A binder at this site on the Imm1 family immunity protein from Streptomyces has to satisfy two kinds of chemistry: exposed strand edges that offer backbone hydrogen bonds, and a neighboring surface where aromatic and aliphatic side chains lie among acidic loops. The binder here is an 81-residue miniprotein. All structures and effects on binding come from computational prediction, and none is measured.

Target sequence: MPLYLKSQSEVDSYLDEIFMEDSRSNSYADLAFQIVKDVPGDKMYAPAPDNMLSVGINFAAGYGGLIWYCDGSLSRQVSAEFGHDVAHHPWVSLNPDPPHRDPRVMSDASCPTFFDRISTVPLPVIHAVVEEYFHAGTGFRPAKVQWAKGYYTGELDAEVAEA

Starting binder: MILQAYNFSEHGIRVLDLVEEGDDLYVLFSLRRGEIFVRLDDDGNLSPVEVDGDDEDEYRSASFLSMLWFPIRRIFYRFRR

Here is the predicted structure of the unmutated complex.
Amino acid sequence: MPLYLKSQSEVDSYLDEIFMEDSRSNSYADLAFQIVKDVPGDKMYAPAPDNMLSVGINFAAGYGGLIWYCDGSLSRQVSAEFGHDVAHHPWVSLNPDPPHRDPRVMSDASCPTFFDRISTVPLPVIHAVVEEYFHAGTGFRPAKVQWAKGYYTGELDAEVAEA
Amino acid sequence: MILQAYNFSEHGIRVLDLVEEGDDLYVLFSLRRGEIFVRLDDDGNLSPVEVDGDDEDEYRSASFLSMLWFPIRRIFYRFRR
């Protein structure tokens, strides 16, 4: 079941627990975050979310990657404030100082697919971005990391990759 | 506002089948403790069609269904490209 985190201390505790070795059940994490107005009631259906922040982590390497997108009514707000392009593509993290060796961060463990090396960021950056996402509470694209166009799978657009 | 958080690495979600019928999409997911068959309708809502496993009530909930949108988006990208 998903958790519903309502304060900065709850968010910090969740991330601390995820990053602590004693509480980890796997060598990787595949995390999903959404800003929501309310905990769902007894409904047995779910509409498409208007914001999503996906985070993949390779704990052994100490790196993760992020995917953000918006949809629905939030997409109109994002388009008006940040431009059409921001509102109508998935965005993948971009690190101006990437690790020299590909840390093999999975973006989708079920396939699997991997973030490009230049999309991978240290865990403190992951922590900072998720904190920003909660604190802002808007579902807008976080500003504490750089972004490039990509896909829901966490892969960069071919024009961006190694260009 | 509330931050909804989920960790997929603990549940082993996999797609077993995907069927289009009219304007609807049906997806069968394998889970560690069961299976869930969901319908995405033309209004853009996910709803359970059939749930088999120990955690049936949880898997029918809007809370869990909302998390399935993450793999659903990836499926659309891969299936339709």
């Amino acid at each position: 079941m998903p958790l519903y985190l309502k304060s900065q201390s709850e968010v910090d505790s969740y991330l601390d627990e995820i990053f602590m070795e004693d509480s980890r059940s796997n060598s990787y994490a595949d995390l999903a975050f959404q800003i929501v107005k309310d905990v769902p009631g007894d409904k047995m259906y779910a509409p498409a979310p208007d914001n999503m922040l996906s985070v993949g982590i390779n704990f052994a390497a100490g790196y993760g990657g992020l995917i953000w997108y918006c949809d629905g009514s939030l997409s109109r707000q994002v388009s008006a404030e940040f431009g059409h392009d921001v509102a109508h593509h998935p965005w993948v993290s971009l690190n101006p100082d990437p690790p020299h060796r590909d840390p093999r961060v999975m973006s989708d463990a079920s396939c699997p697919t991997f973030f490009d090396r230049i999309s991978t960021v240290p865990l403190p950056v992951i922590h900072a971005v998720v904190e920003e996402y909660f604190h802002a509470g808007t579902g807008f694209r976080p500003a504490k990391v750089q972004w490039a166009k990509g896909y829901y799978t966490g892969e960069l657009d071919a024009e961006v990759a190694e260009a | 506002m509330i931050l909804q958080a989920y960790n997929f690495s603990e549940h082993g979600i996999r797609v077993l089948d995907l069927v289009e019928e009219g304007d609807d999409l049906y997806v069968l997911f394998s889970l560690r403790r069961g299976e869930i068959f969901v319908r995405l309708d033309d209004d853009g809502n996910l709803s359970p069609v059939e749930v088999d496993g120990d955690d049936e009530d949880e898997y029918r909930s809007a809370s869990f269904l909302s998390m399935l949108w993450f793999p659903i988006r990836r499926i659309f990208y891969r299936f339709r490209r």

Each candidate is made from the best design so far, called the parent, and is compared with it. Mutations are always in the binder.

The first candidate combines Tyr6 to Ser with Ala62 to Ile. Tyr6, on the binder's first strand, lies against target Met1 and Pro2 and pairs its backbone with target Ala32. Ala62, in the second helix, touches target Pro40 and Lys43, forming a backbone hydrogen bond with the latter. Predicted binding is much weaker. The complex cannot be placed with confidence, so losing the ring and crowding position 62 both remain possible causes.

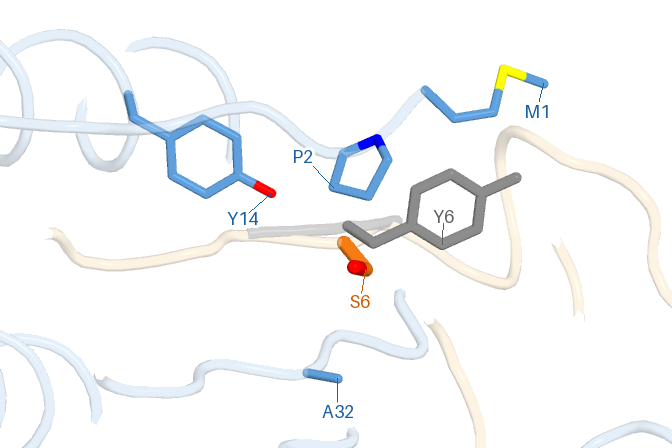
Tyr6 to Ser near target Met1, Pro2 and Ala32, with the old side chain gray, the new one orange and target residues blue. Each close-up shows one of several predicted models, with close polar atoms joined by dashes; the text goes by what most predictions agree on, which may be fewer bonds.

Gln4 to Arg is tested with Arg73 to Lys. Gln4 pairs with target Gln34 and touches target Pro2, Tyr4 and Val36, while Arg73, in the second helix, rests on target Tyr69 and Tyr152 and forms a salt bridge with target Asp71. This candidate is expected to be a stronger binder and becomes the parent. Both replacements keep the packing, Lys73 keeps the salt bridge, and binder Tyr6 gains a hydrogen bond to target Gln34. Long, polar-tipped chains seem to suit both positions, but neither mutation can be credited separately.

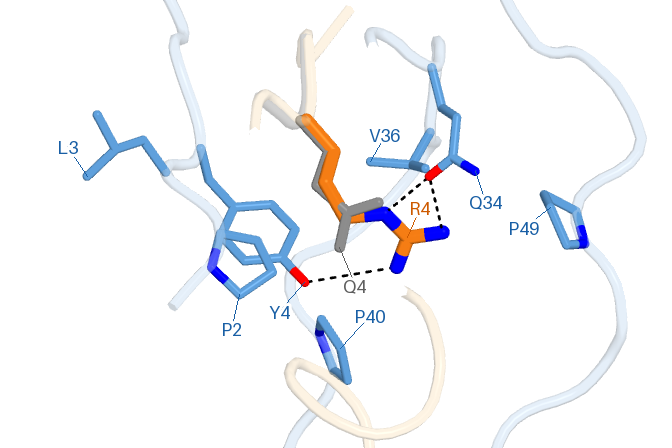
Gln4 to Arg among target Pro2, Tyr4, Gln34 and Val36.

Tyr77 to Asp replaces a ring, late in the second helix, that lies against target Tyr151 and Thr153. Predicted affinity is essentially unchanged, and the parent stays. Asp77 touches target Tyr151 and Tyr152 and hydrogen-bonds to the Tyr152 backbone, which may offset the lost aromatic surface.

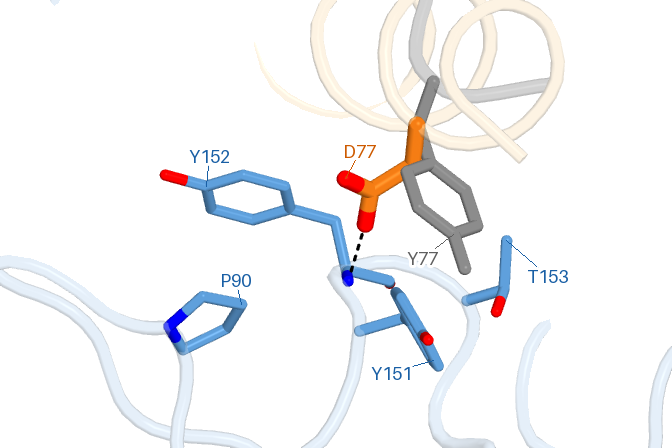
Tyr77 to Asp beside target Tyr151, Tyr152 and Thr153.

The next candidate carries Leu3 to Tyr, Ser47 to Val and Glu58 to Val. Leu3 sits in a hydrophobic patch of target Leu5, Val11, Phe33, Tyr133 and Phe134. Ser47 grazes target Met44 and Tyr45, and Glu58, in the first helix, touches target Met1. Predicted binding is far weaker. Tyr3 keeps the backbone pairing but trades target Phe33 and Tyr133 for Ile35 and a hydrogen bond to Gln8, while the valines keep their predecessors' contacts. The larger, polar ring may fit poorly, although the valines could also be responsible.

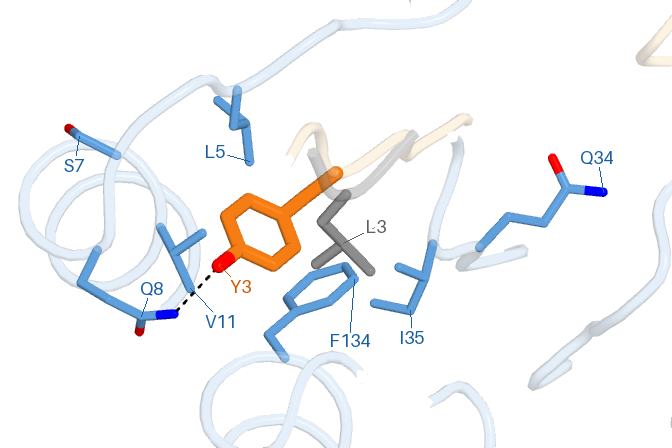
Leu3 to Tyr among target Leu5, Gln8, Val11, Ile35 and Phe134.

Glu58 to Leu, again beside target Met1, is paired with Trp69 to Ser. Trp69, in the second helix, covers target Pro47, Ala48 and Pro49 and hydrogen-bonds to the backbone of that loop. The result is expected to be a much weaker binder. Leu58 still touches Met1, but Ser69 scarcely reaches the loop, and binder Ala62 loses its contacts. Removing the indole is the likelier cause, since its flat face suits prolines, though Glu58 is replaced in this candidate and the previous one.

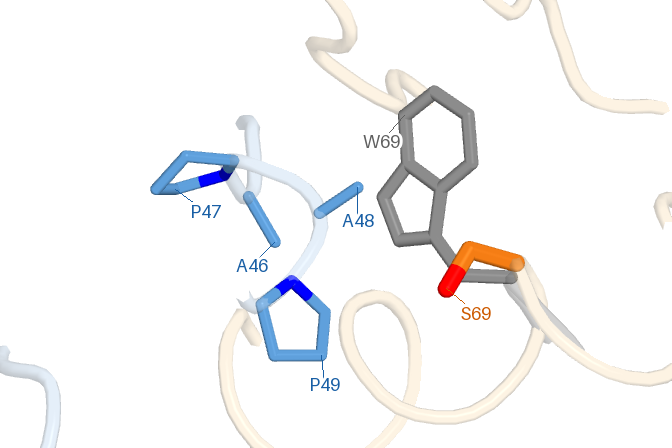
Trp69 to Ser beside target Ala46, Pro47, Ala48 and Pro49.

Arg78 to Phe alters a second-helix residue that forms a salt bridge with target Asp108 and touches target Cys111 and Thr153. Predicted affinity is lower. Phe78 finds no lasting contact, which suggests that this acidic spot calls for a flexible, positively charged side chain.

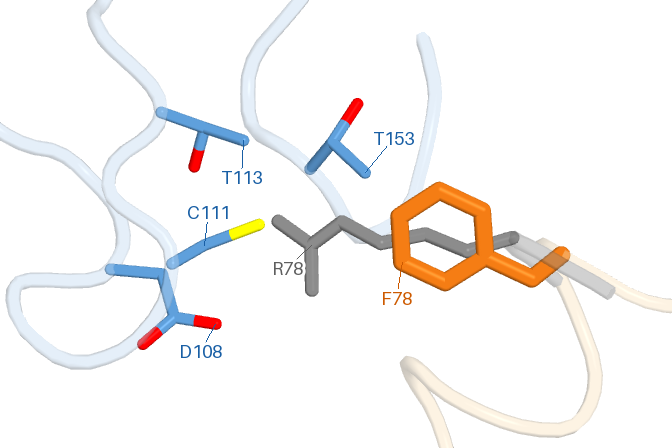
Arg78 to Phe near target Asp108, Cys111 and Thr153.

Met1 to Leu, Ser61 to Lys and Ala62 to Val are introduced together. Binder Met1 touches target Gly137, Ser61 brushes target Met1 and Lys43, and Ala62 sits against target Pro40 and Lys43. Predicted binding weakens sharply. Leu1 keeps its contact, Lys61 has no steady partner, and Val62 loses the packing and backbone bond of alanine, only grazing target Tyr45. As with isoleucine, a branched residue at 62 may be too bulky, but it is not tested alone.

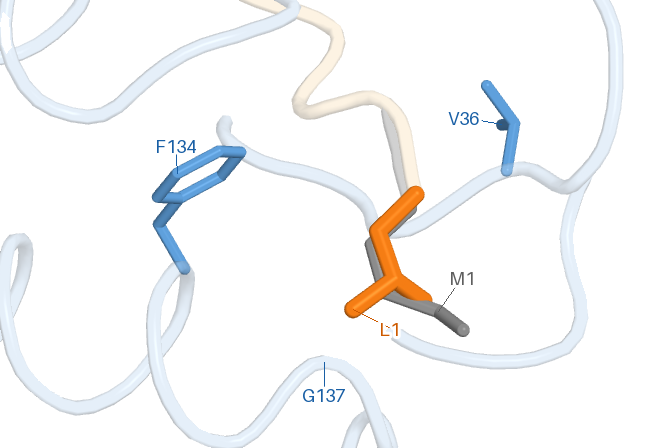
Met1 to Leu near target Val36, Phe134 and Gly137.

Phe8 to Val shrinks a loop residue just past the first strand that touches target Asp30 and Ala32 and forms a backbone hydrogen bond with Asp30. Predicted affinity is higher, and this candidate becomes the parent. Val8 keeps the Asp30 contacts, binder Glu10 gains a hydrogen bond to the backbone of target Met1, and binder Tyr6 loses its bond to target Gln34. A compact, branched residue may settle more easily at the end of the strand pairing.

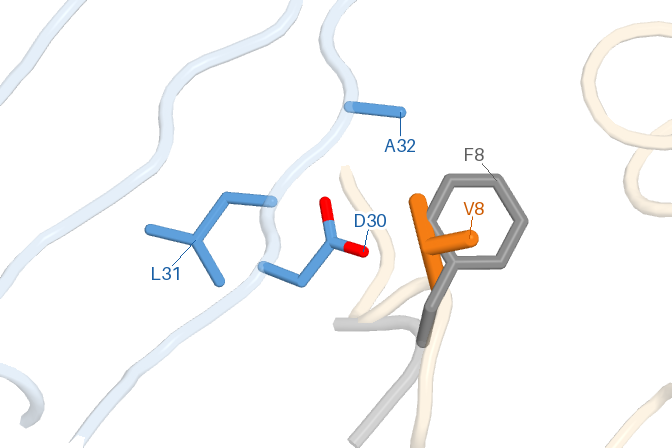
Phe8 to Val beside target Asp30, Leu31 and Ala32.

Ala5 to Arg comes with Glu10 to Gln. Ala5 pairs with target Leu3 and faces target Tyr14 and Phe33, and Glu10, in the following loop, holds the bond to target Met1. This candidate is expected to be a far weaker binder. Arg5 keeps its contacts and adds a hydrogen bond to Tyr14, whereas Gln10 loses its partner. The cost may lie in placing a large, charged group against aromatic residues, in the lost bond, or in both.

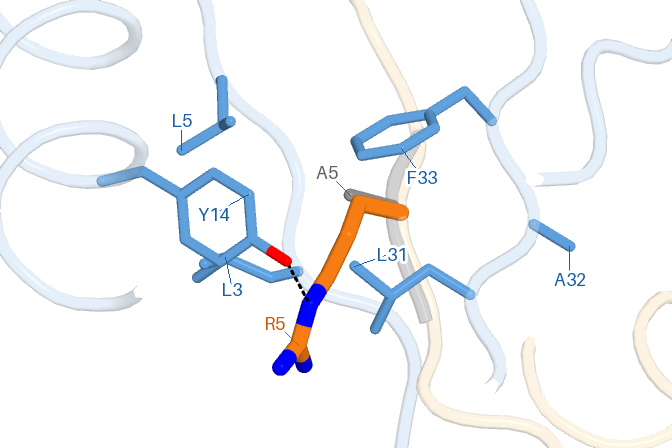
Ala5 to Arg near target Leu3, Tyr14 and Phe33.

Tyr6 to Trp and Val8 to Leu enlarge residues that touch target Pro2 and Ala32, and target Asp30, respectively. Predicted binding is weaker. Both keep those contacts, but binder Arg4 no longer packs against target Gln34, and binder Glu10 loses its bond to target Met1. The extra bulk may displace neighboring residues.

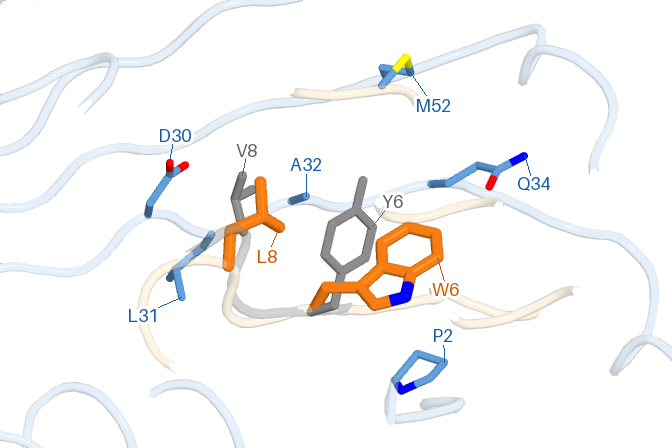
Tyr6 to Trp and Val8 to Leu near target Pro2, Asp30, Leu31 and Ala32.

Leu3 to Ala trims the side chain in the hydrophobic patch around target Leu5, Val11, Phe33, Tyr133 and Phe134. Predicted affinity holds about level, so the parent is retained. Ala3 keeps the backbone bond to Leu5 and touches Leu5 and Phe134. Filling this patch appears to add little.

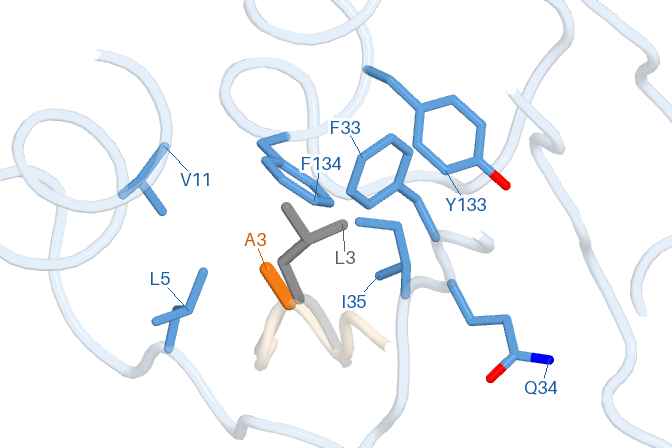
Leu3 to Ala among target Leu5, Val11, Phe33, Tyr133 and Phe134.

Another candidate alters the second helix with Leu65 to Val, Arg74 to Lys and Tyr77 to Phe. Leu65 touches target Tyr45, and Tyr77 touches target Tyr151 and Thr153. Arg74 forms a salt bridge with target Asp108 and hydrogen-bonds to the backbones of target Ser107 and Tyr152. Predicted binding is much weaker. Val65 shifts to target Ala46 and Phe77 to Tyr152, while Lys74 keeps the salt bridge but loses the backbone bonds. Arginine's broad guanidinium group may be needed to span these partners, though the other mutations could contribute.

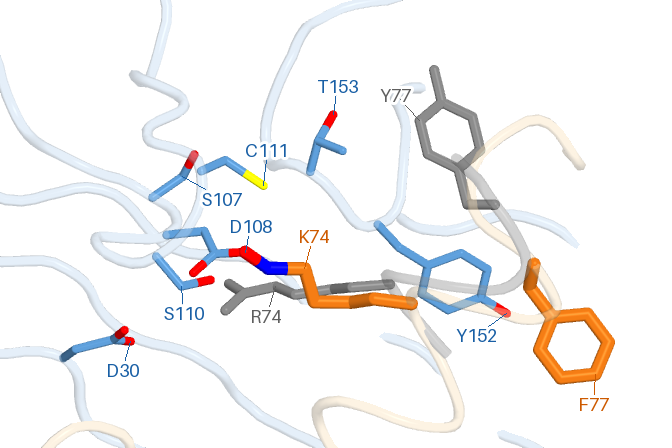
Arg74 to Lys and Tyr77 to Phe near target Ser107, Asp108, Tyr152 and Thr153.

Ala62 to Val returns, now with Lys73 to Ile. Ala62 adjoins target Pro40 and Lys43, and Lys73 reaches across target Tyr69 and Tyr152 to Asp71. Predicted affinity is far lower. Val62 retains the packing this time but again lacks the backbone bond, and Ile73 touches both tyrosines but cannot form the salt bridge. Either lost polar interaction could account for the result.

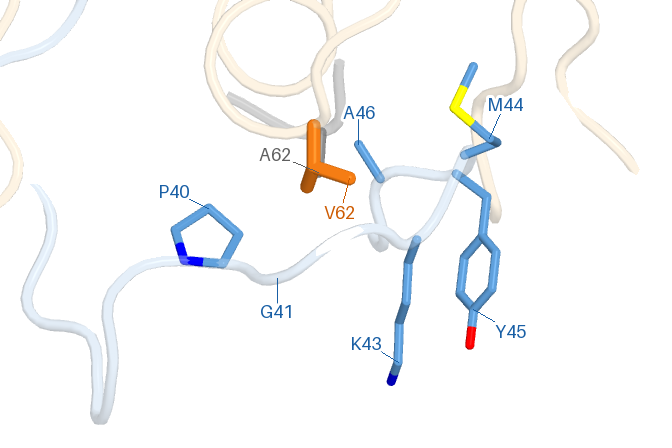
Ala62 to Val beside target Pro40, Lys43 and Ala46.

Asn45 to Met, Leu46 to Tyr and Phe70 to Leu span the fifth strand and second helix. Asn45 touches target Tyr45, Leu46 pairs with target Ala46, and Phe70 rests on target Met52, Ser54 and Tyr69. The design is expected to be a much weaker binder. Met45 and Tyr46 gain contacts, but Leu70 hardly reaches its partners, and binder Trp69 moves off target Pro47 toward Met52, losing its backbone bonds. The Phe70 ring may hold the tryptophan in place, although the strand mutations could also displace it.

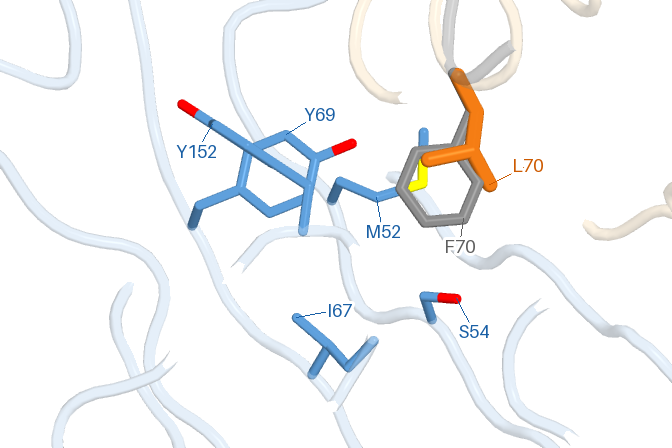
Phe70 to Leu near target Met52, Ser54 and Tyr69.

Leu3 to Ala and Tyr77 to Asp are revisited together with Arg33 to Asp. Leu3 occupies the hydrophobic patch, Tyr77 lies against target Tyr151 and Thr153, and Arg33 is a loop residue with no persistent target contact. Predicted binding is stronger, making this the new parent. Ala3 and Asp77 behave as before, Asp33 also lacks a partner, and binder Arg81 now touches target Tyr151. Since Ala3 and Asp77 each made little difference alone, the gain may come from Asp33 or from the combination; the contacts do not settle which.

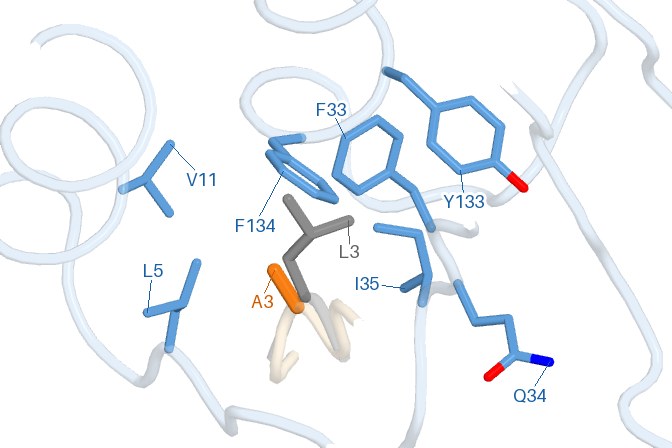
Leu3 to Ala near target Leu5, Val11, Phe33 and Phe134.

Tyr6 to Phe removes the hydroxyl from the ring that touches target Pro2 and Ala32. Predicted affinity drops. Phe6 keeps the same packing and backbone pairing, so its contacts do not explain the loss. The hydroxyl may help through an intermittent bond to target Gln34, like the one seen in an earlier parent.

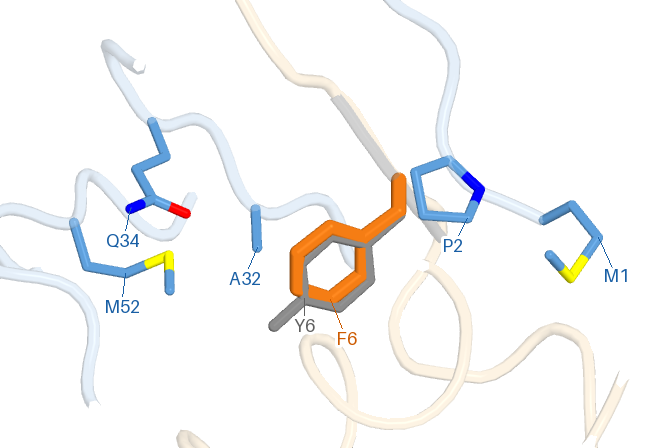
Tyr6 to Phe near target Pro2, Ala32 and Gln34.

Tyr6 to Phe is also combined with His11 to Tyr and Pro71 to Glu. Tyr6 touches target Pro2 and Ala32, the loop residue His11 touches target Met1, and Pro71, in the second helix, has no steady partner. Predicted binding is again weaker. Phe6 loses its packing on Ala32, Tyr11 hydrogen-bonds to the Met1 backbone, and Glu71 lies close to target Asp108. Repulsion between these acids is plausible, but Phe6 alone may be enough to explain the outcome.

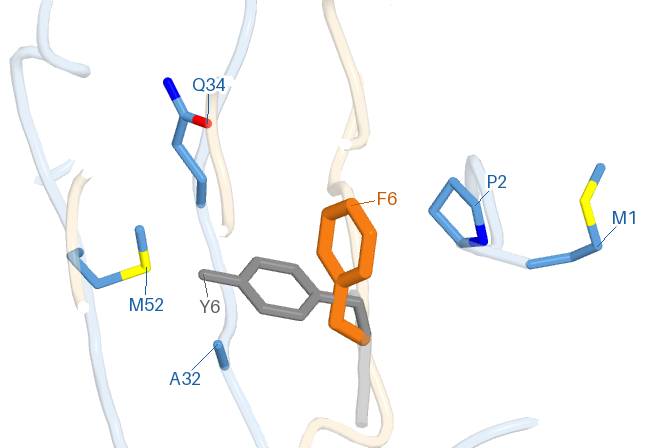
Tyr6 to Phe, from the combined candidate, beside target Met1, Pro2 and Ala32.

The best design overall carries Leu3 to Ala, Gln4 to Arg, Phe8 to Val, Arg33 to Asp, Arg73 to Lys and Tyr77 to Asp. Its interface is modelled with confidence, and it is expected to be a much stronger binder than the starting design.

Final binder: MIARAYNVSEHGIRVLDLVEEGDDLYVLFSLRDGEIFVRLDDDGNLSPVEVDGDDEDEYRSASFLSMLWFPIKRIFDRFRR

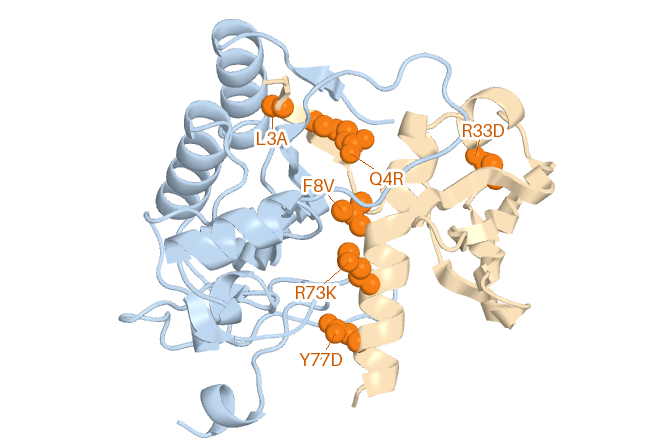
The final complex, with the target pale blue, the binder pale orange and side chains that differ from the start shown as orange spheres.

The predictions favor a binder whose first strand pairs with the target backbone around Leu3 and Leu5 on one side and Asp30 to Val36 on the other. Single mutations support tyrosine over phenylalanine at binder position 6 and valine over phenylalanine at 8, and indicate that alanine suffices at 3. In the second helix, they favor arginine at 78, facing target Asp108, and tolerate aspartate at 77.

The remaining preferences rest on combined mutations and are less certain. They point to a long polar chain at binder position 4, alanine at 5 and 62, tryptophan at 69 against the target's proline-rich loop, and phenylalanine at 70 over target Met52. Positive charges are favored at 73, facing target Asp71, and at 74, where arginine also bonds to the target backbone. The predictions argue against adding bulk along the paired strand or at 62, shrinking the helix aromatics at 69 and 70, and replacing the basic residues that meet the target's aspartates with hydrophobic ones.